Ranking minibinder variants against a cyanobacterial C39 peptidase domain protein

The target is a peptidase C39 domain-containing protein from Cyanophyceae, and the sequence used may cover just one domain. The site is a patch of helices and flanking loops that offers both aliphatic side chains and exposed backbone.

Target sequence: MELAGAGGRWKTIDERKDAAVIQQVSDISCGAACGEMLLLDRGVIISQVLLASLTGIPSDVASLARALNNVDSEKSRSWAGGELIIPGATPTQLIQVLNTTGSWTAVLWEAGAKIGHFVIVDGLDDENNVKIRDPQGEGTKYKMELGEFLKHWNRQGVYLRKS

Starting 90-residue minibinder: MDYKNMTLKELRKLLKKNLKKLLKLKMNSKAFKEMIHETSLVLEEIEYKLKNGATPKQKKLAYQAFYKFMKRLQKAYGGDDEEDFKKYFN

Predicted complex (target, then binder):
């Protein structure tokens, strides 16, 4: 059985290797690689090796957010890790709110997996496909149809709190 | 210091030296965050050299150094309180 931490079996659109995507160092360090990308997107250079040391491997969303808050040089930023809950909101509305925070991390699951796979969400395209940077393998960019994303997303993420 | 002019062996020694400094600092302090940033630059240069011309022996030694670094840092800062650790893993 493939574990979600080594990538998942979900449908992708136009998956391509991209040198700008940070590759995970080990099969179970996707969270740390995503943490490095989140900070790099905001101009802060922190190695995934350091993040993995602080959050553990495999990571969970709360430990990753805590590690980001401990190493982020920007004092005005605060990272959250968990489920975003807005009473009455649909999953699509939750994604739209998260997208307003800039890039964020989603945890995707396959049935039977023991750990989730962390990816970066970069918003939606004009067709409402979810734009993803995936640290698995050599590091790729791809899209997922919104319905496919929602099948695998456990509503957990790491994201920048709004002030 | 210009890390680009250092060898992988020199960078591994620097990584070990920086680890010792990190272990003396309070987490979340300004000094800790500054040392974390400096150490990230060392790690990034090691990773760059591993992708660009490193021999299999050099790669093995670097990955061993990464593993030791991660284990020691996690032991020091990764929540050695059993209750904190249990909350992390559920």

All structures and binding effects described here come from computational prediction, with none measured in a laboratory.

At the start, the binder's second helix lies across target Ile45, Ile46, Ser47, Val49 and Leu50 and reaches Val71 and Asp72. Its third helix meets target Val49, Leu50, Ser53 and Leu54. Each design modifies the current lead, the best sequence so far.

1. I36Y+L43H+Y88S replaces binder Ile36, which contacts target Ile46, Leu50 and Val71; Leu43, which contacts target Ser47, Val49 and Leu50; and Tyr88, which grazes target Ile57. The predicted binding call is a large loss, so the starting design stays. No reliable pose emerges. Disturbing two aliphatic contacts is a plausible cause, but the three effects cannot be separated.

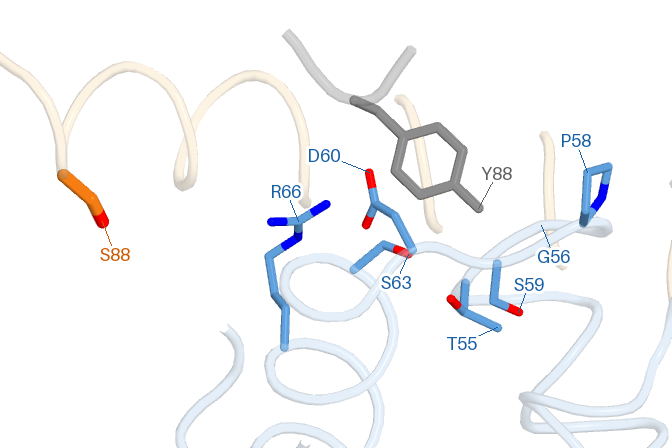
Y88S is overlaid on the earlier pose near target Gly56 and Pro58, with the old side chain gray, the new one orange and target residues blue. Throughout, dashed lines are the polar contacts of just the one model drawn; the text follows the consensus of the predictions, so the two can differ.

2. F69H changes a third-helix residue that rests against target Leu50. Versus the current lead, it is predicted to bind about equally well, and it is not adopted. Binder His69 makes no lasting contact and the pose shifts, suggesting that the phenyl ring's contribution is small or replaceable.

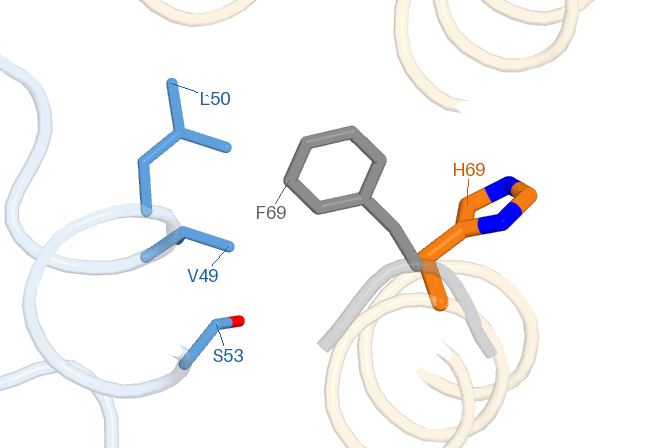
F69H is shown with target Val49, Leu50 and Ser53.

3. N28G removes a binder loop side chain that brushes target Asn69 and Asn70. The variant is predicted to bind the target better and becomes the current lead. Gly28 still grazes target Asn70, while binder Lys33 gains contact with that residue and binder Phe89 with target Val25. Glycine's backbone freedom may let the binder settle more closely.

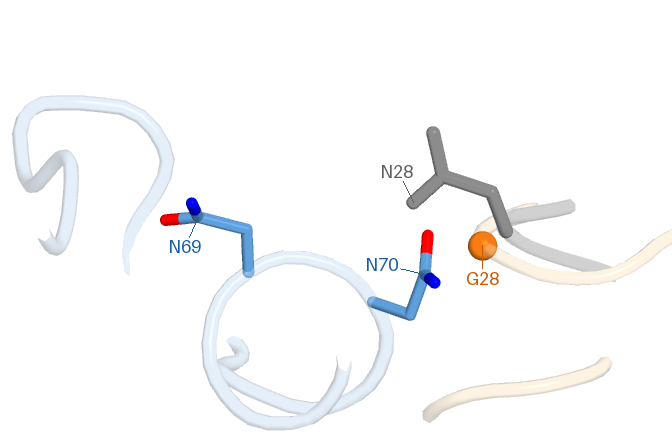
N28G is shown with target Asn69 and Asn70.

4. K33Q+L41F+K87E alters binder Lys33, which lies along target Asn70, Val71 and Asp72 and hydrogen-bonds to the Asp72 backbone. Binder Leu41 contacts target Ile45, and Lys87 skims target Ser26. The computed binding call is a loss, and the lead stands. Gln33 bonds to the target's Asn70 backbone instead, Phe41 and Glu87 have no stable partners, and binder His37 loses its hydrogen bond to target Ile45. A loosened second helix may be responsible.

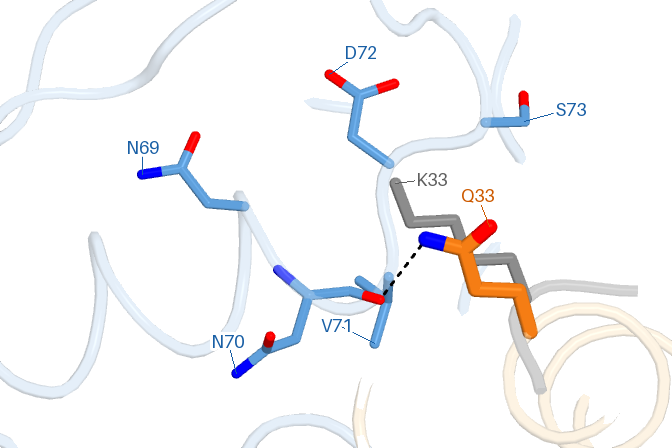
K33Q is shown with target Asn70, Val71 and Asp72.

5. K33H+L41D+L43M changes the second helix where it meets target Asn70 to Asp72, Ile45, and the Ser47, Val49 and Leu50 patch, respectively. Versus the current lead, it is predicted to bind worse and is dropped. Met43 keeps leucine's partners, but His33 retains only target Val71 and Asp41 disengages. New contacts elsewhere apparently fail to offset losses around target Ile45, Ile46 and Asp72.

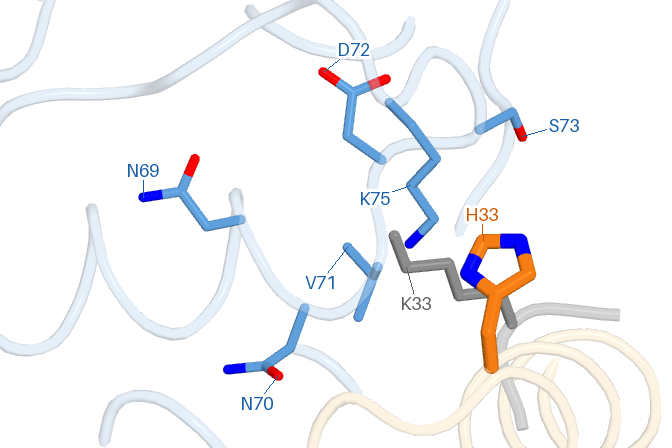
K33H is shown with target Asn70, Val71 and Asp72.

6. S40M+E83S replaces binder Ser40, which sits against target Ile45, Ile46 and Ser47 and hydrogen-bonds to the Ser47 backbone, and Glu83, which grazes target Gly56 and Ile57. The variant is expected to bind far worse and is set aside. Its placement is uncertain. Methionine is longer and lacks a hydroxyl, making it the likelier cause, though this pair does not isolate it.

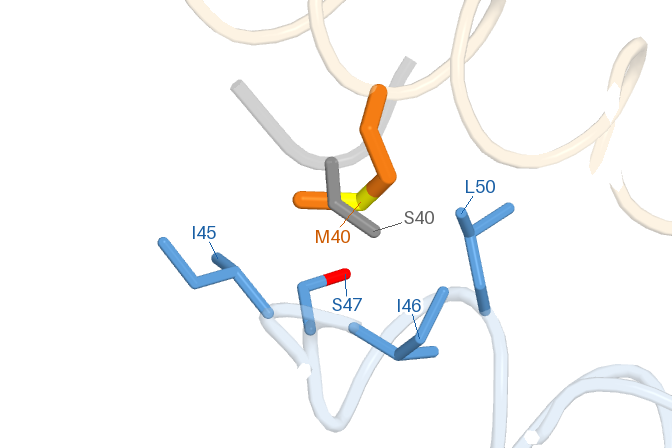
S40M is shown with target Ile45, Ile46, Ser47 and Leu50.

7. S40I alone puts a branched hydrocarbon in place of the serine bonded to target Ser47. The predicted binding call is a large loss, leaving the lead unchanged. No dependable complex is obtained. Isoleucine cannot make the side-chain hydrogen bond and probably crowds the target backbone.

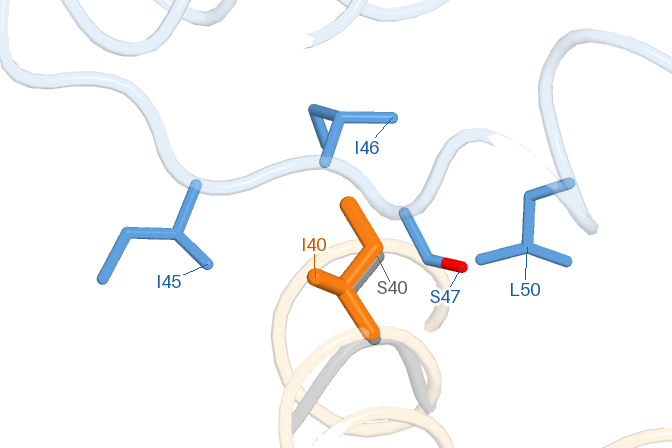
S40I is overlaid on the earlier pose beside target Ile45, Ile46 and Ser47.

8. I36L+E83D+K87R makes conservative substitutions at binder Ile36, against target Ile46, Leu50 and Val71, and at two fourth-helix residues that skim target Gly56, Ile57 and Ser26. Versus the current lead, predicted binding is far worse, and the design is discarded. There is no trustworthy pose to explain why. Ile36 is the most engaged of the three, so its shape may matter.

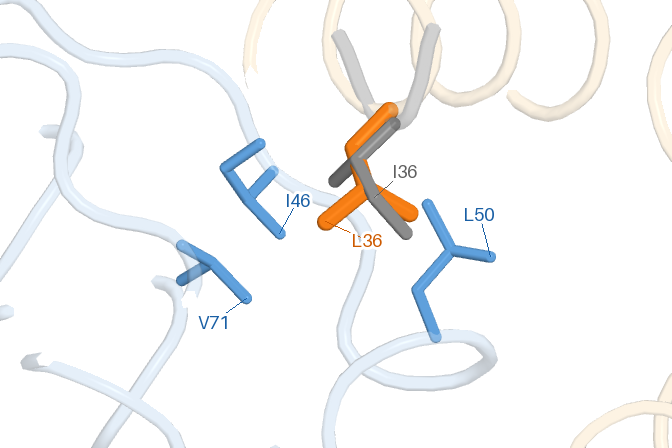
I36L is shown with target Ile46, Leu50 and Val71.

9. S40K introduces a long, charged side chain where serine meets target Ile45, Ile46 and Ser47. The variant is predicted to bind far worse and is not kept. It cannot be placed with confidence. Charged and hydrophobic replacements fare alike, which points to excess size or the missing hydroxyl.

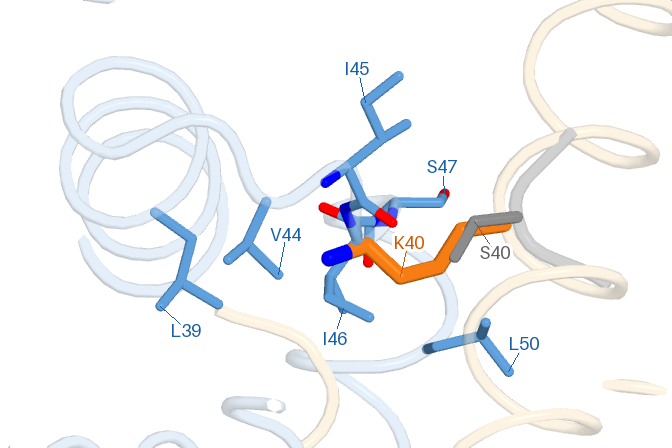
S40K is overlaid on the earlier pose beside target Ile45, Ile46 and Ser47.

10. L43I swaps the leucine against target Ser47, Val49 and Leu50 for its isomer. The computed binding call is a large gain, making this the current lead. Ile43 touches the same residues, so the contacts alone do not explain the result. Branching closer to the backbone may fit this surface more snugly.

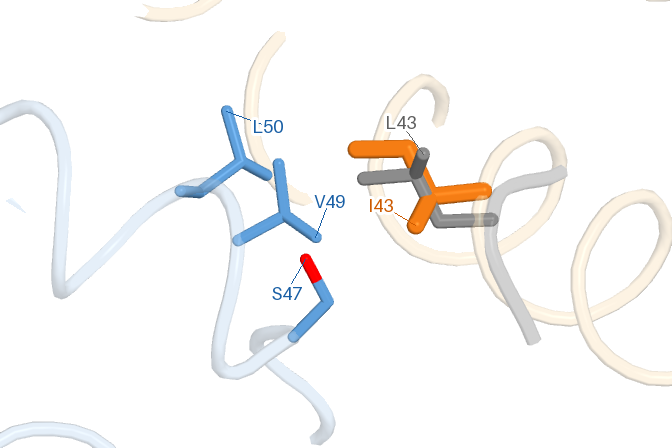
L43I is shown with target Ser47, Val49 and Leu50.

11. E44F+D80G removes two binder acids: Glu44, close to the like charge of target Glu36, and loop residue Asp80, which has no regular partner. Versus the current lead, it is predicted to bind better, and both substitutions carry forward. Phe44 lies against target Glu36, Ile45 and Ser47, and Gly80 grazes target Gly56, although binder Phe69 and Tyr88 lose some contacts. Trading repulsion for packing is a likely benefit, but glycine may also contribute.

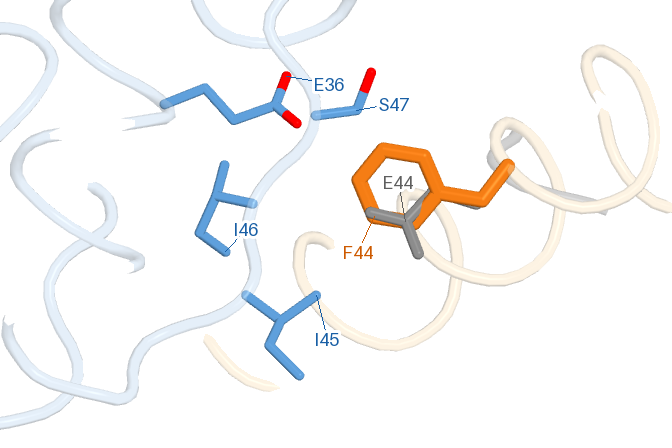
E44F is shown with target Glu36, Ile45 and Ser47.

12. I43W puts an indole where isoleucine meets target Ser47, Val49 and Leu50. The variant is predicted to bind far worse, so Ile43 stays. Trp43 reaches only target Val49, while binder Leu73 loses target Leu54 and binder Phe85 loses target Ala52 and Ser53. The bulky ring probably props the neighboring helices away.

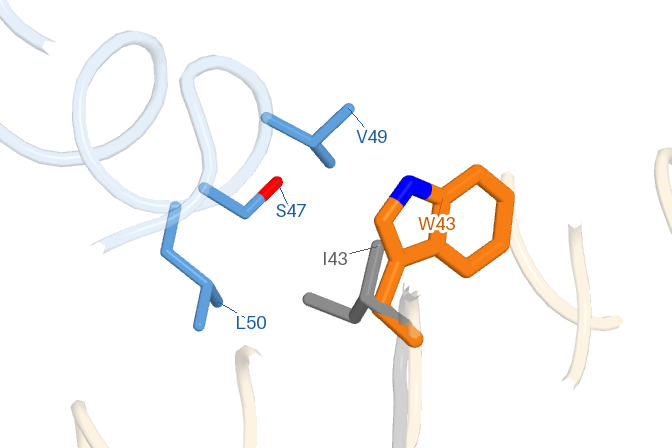
I43W is shown with target Ser47, Val49 and Leu50.

13. M27H+G78H changes two binder loop residues: Met27 contacts target Leu54 and Asn70, while Gly78 has no consistent partner. The predicted binding call is a loss, and neither is kept. His27 hydrogen-bonds to target Asn70, and His78 to the target backbone at Leu54 and Thr55, but binder Phe85 and Phe89 lose packing. Exposed hydrogen bonds compete with water and may not repay that cost.

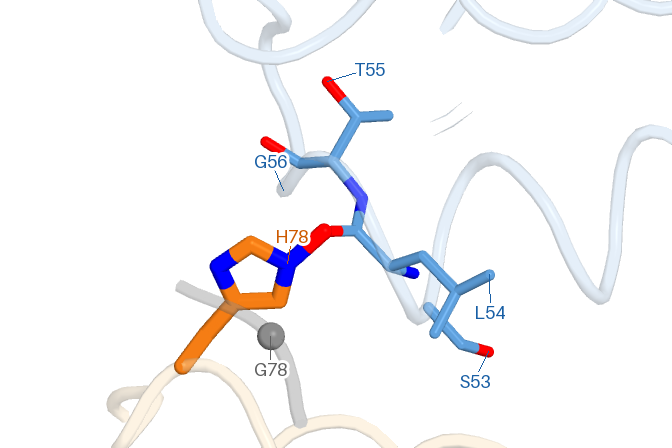
G78H is shown with target Leu54, Thr55 and Gly56.

14. M27N+S40K+M70L replaces binder Met27, against target Leu54 and Asn70; Ser40, against target Ile46 and Ser47; and Met70, against target Val49. Versus the current lead, it is expected to bind far worse and is dropped. The pose is unresolved. S40K alone was very damaging in an earlier lead and could suffice here, so little can be inferred about the other two.

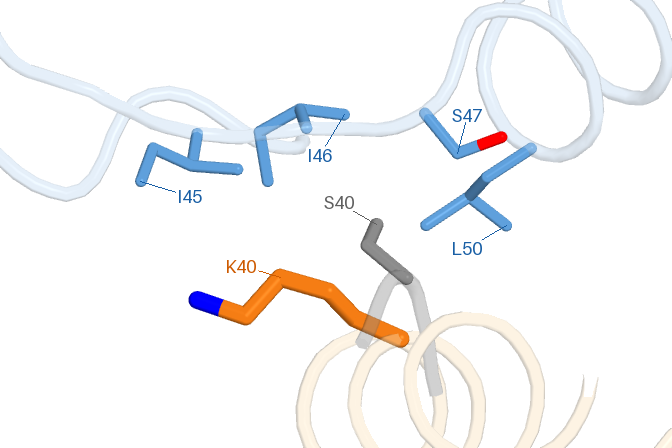
S40K is shown with target Ile45, Ile46, Ser47 and Leu50.

15. M70Y+G79F+F89W enlarges binder Met70, on target Val49; Gly79, skimming target Ser53, Leu54 and Gly56; and Phe89, on target Val25. The variant is predicted to bind worse, and the lead holds. In a shifted pose, Tyr70 meets target Ala52, Ser53 and Ile57, Phe79 forms a backbone hydrogen bond with target Leu54, and Trp89 disengages. Binder Leu73 and Phe85 lose contacts, suggesting that added bulk displaces existing packing.

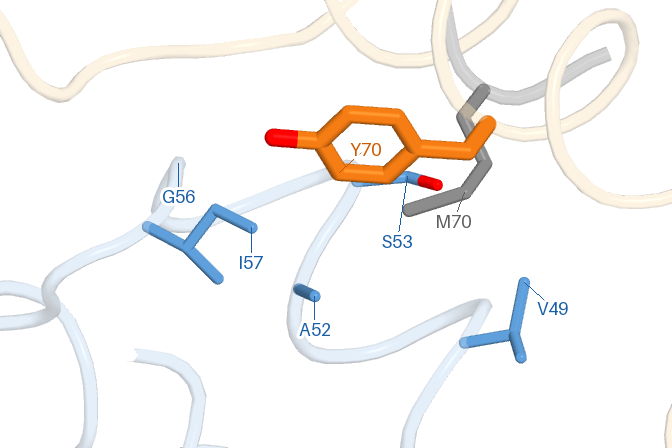
M70Y is shown with target Val49, Ala52, Ser53 and Ile57.

16. Q74G+E83K+D84S alters binder Gln74, which grazes target Ser53; Glu83, now without a steady partner; and Asp84, which brushes target Ile57 and Pro58. The computed binding call is a gain, and all three join the current lead. Ser84 nestles against target Ile57 and hydrogen-bonds to its backbone, while binder Tyr88 gains contact with target Gln48. Gly74 and Lys83 add no contacts, so serine offers the most visible explanation, though its effect is not isolated.

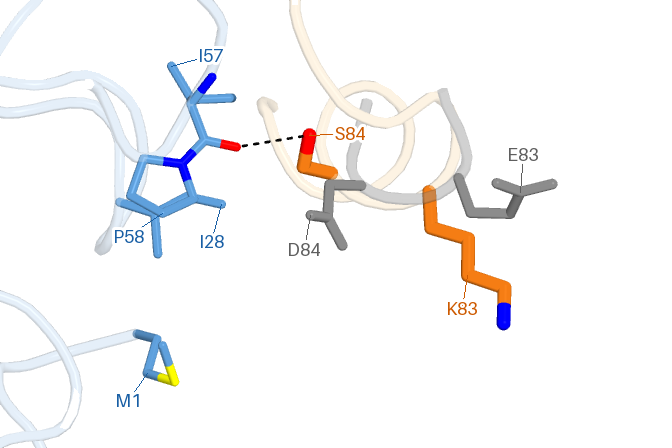
D84S and E83K are shown with target Ile28, Ile57 and Pro58.

17. H37Y+G79Q+Y88I replaces binder His37, hydrogen-bonded to the target's Ile45 backbone, and Gly79, which skims target Ser53 to Gly56. It also removes Tyr88, which contacts target Val25, Ser29, Val49 and Ile57 and hydrogen-bonds to Gln48. Versus the current lead, modelled binding is far worse, and the design is rejected. No credible pose results. Losing the tyrosine's broad contact, the histidine's bond or both could account for this.

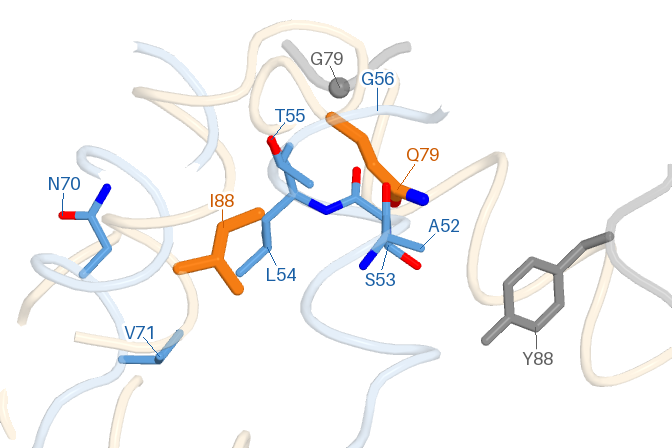
Y88I and G79Q are overlaid on the earlier pose near target Ala52 to Gly56.

18. M27G+I36F+Y77I changes binder Met27, on target Asn70; Ile36, on target Ile46, Leu50 and Val71; and Tyr77, on target Leu54. The variant is predicted to bind far worse and is not adopted. Gly27 only grazes its partner, Ile77 keeps its own, and Phe36 adds target Leu51 and Leu54. However, binder Leu73 and Phe85 lose contacts and Ser84 loses its hydrogen bond, perhaps because the larger ring changes how the helices sit.

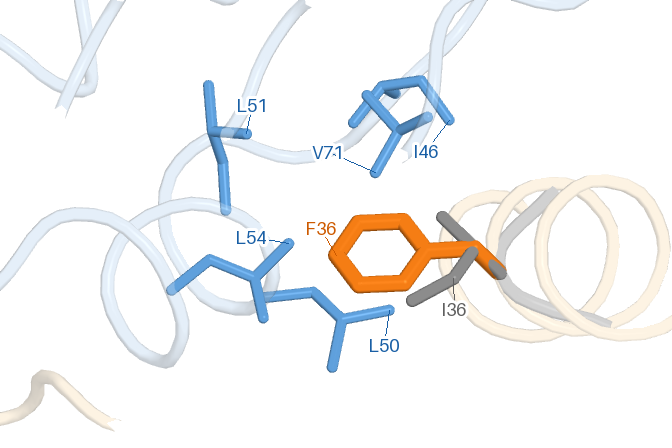
I36F is shown with target Ile46, Leu50, Leu51, Leu54 and Val71.

The best overall is design 16, carrying N28G+L43I+E44F+Q74G+D80G+E83K+D84S. It has a confidently modelled interface and is predicted to bind far better than the start.

Final sequence: MDYKNMTLKELRKLLKKNLKKLLKLKMGSKAFKEMIHETSLVIFEIEYKLKNGATPKQKKLAYQAFYKFMKRLGKAYGGGDEKSFKKYFN

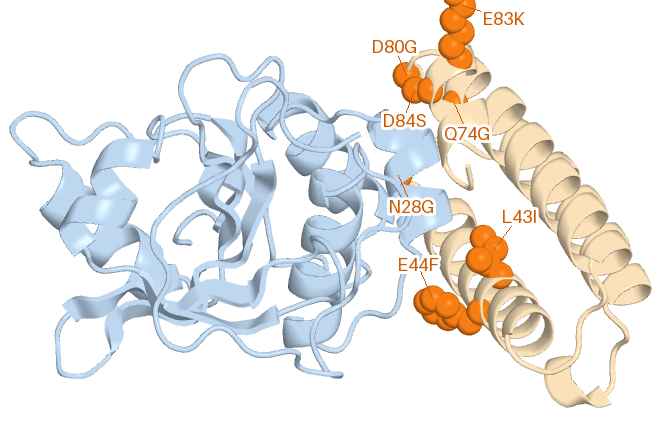
The final complex shows the target in pale blue and the binder in pale orange, with side chains that differ from the start as orange spheres.

The predictions favor a closely fitted second helix over target Ile45 to Leu50. The clearest preferences are serine at binder position 40, bonded to the target's Ser47 backbone, and isoleucine at 43, against target Val49 and Leu50. Combined substitutions also support, less directly, binder Ile36 for aliphatic packing, Lys33 and His37 for bonds to the target backbone, and phenylalanine at 44 in place of an acid near target Glu36.

Around this core, the predictions favor glycine at binder position 28 and appear to reward keeping binder Leu73, Ser84, Phe85 and Tyr88 seated on the target. They argue against larger residues at 40, tryptophan at 43, and bulky additions that gain local contacts while unseating the third and fourth helices.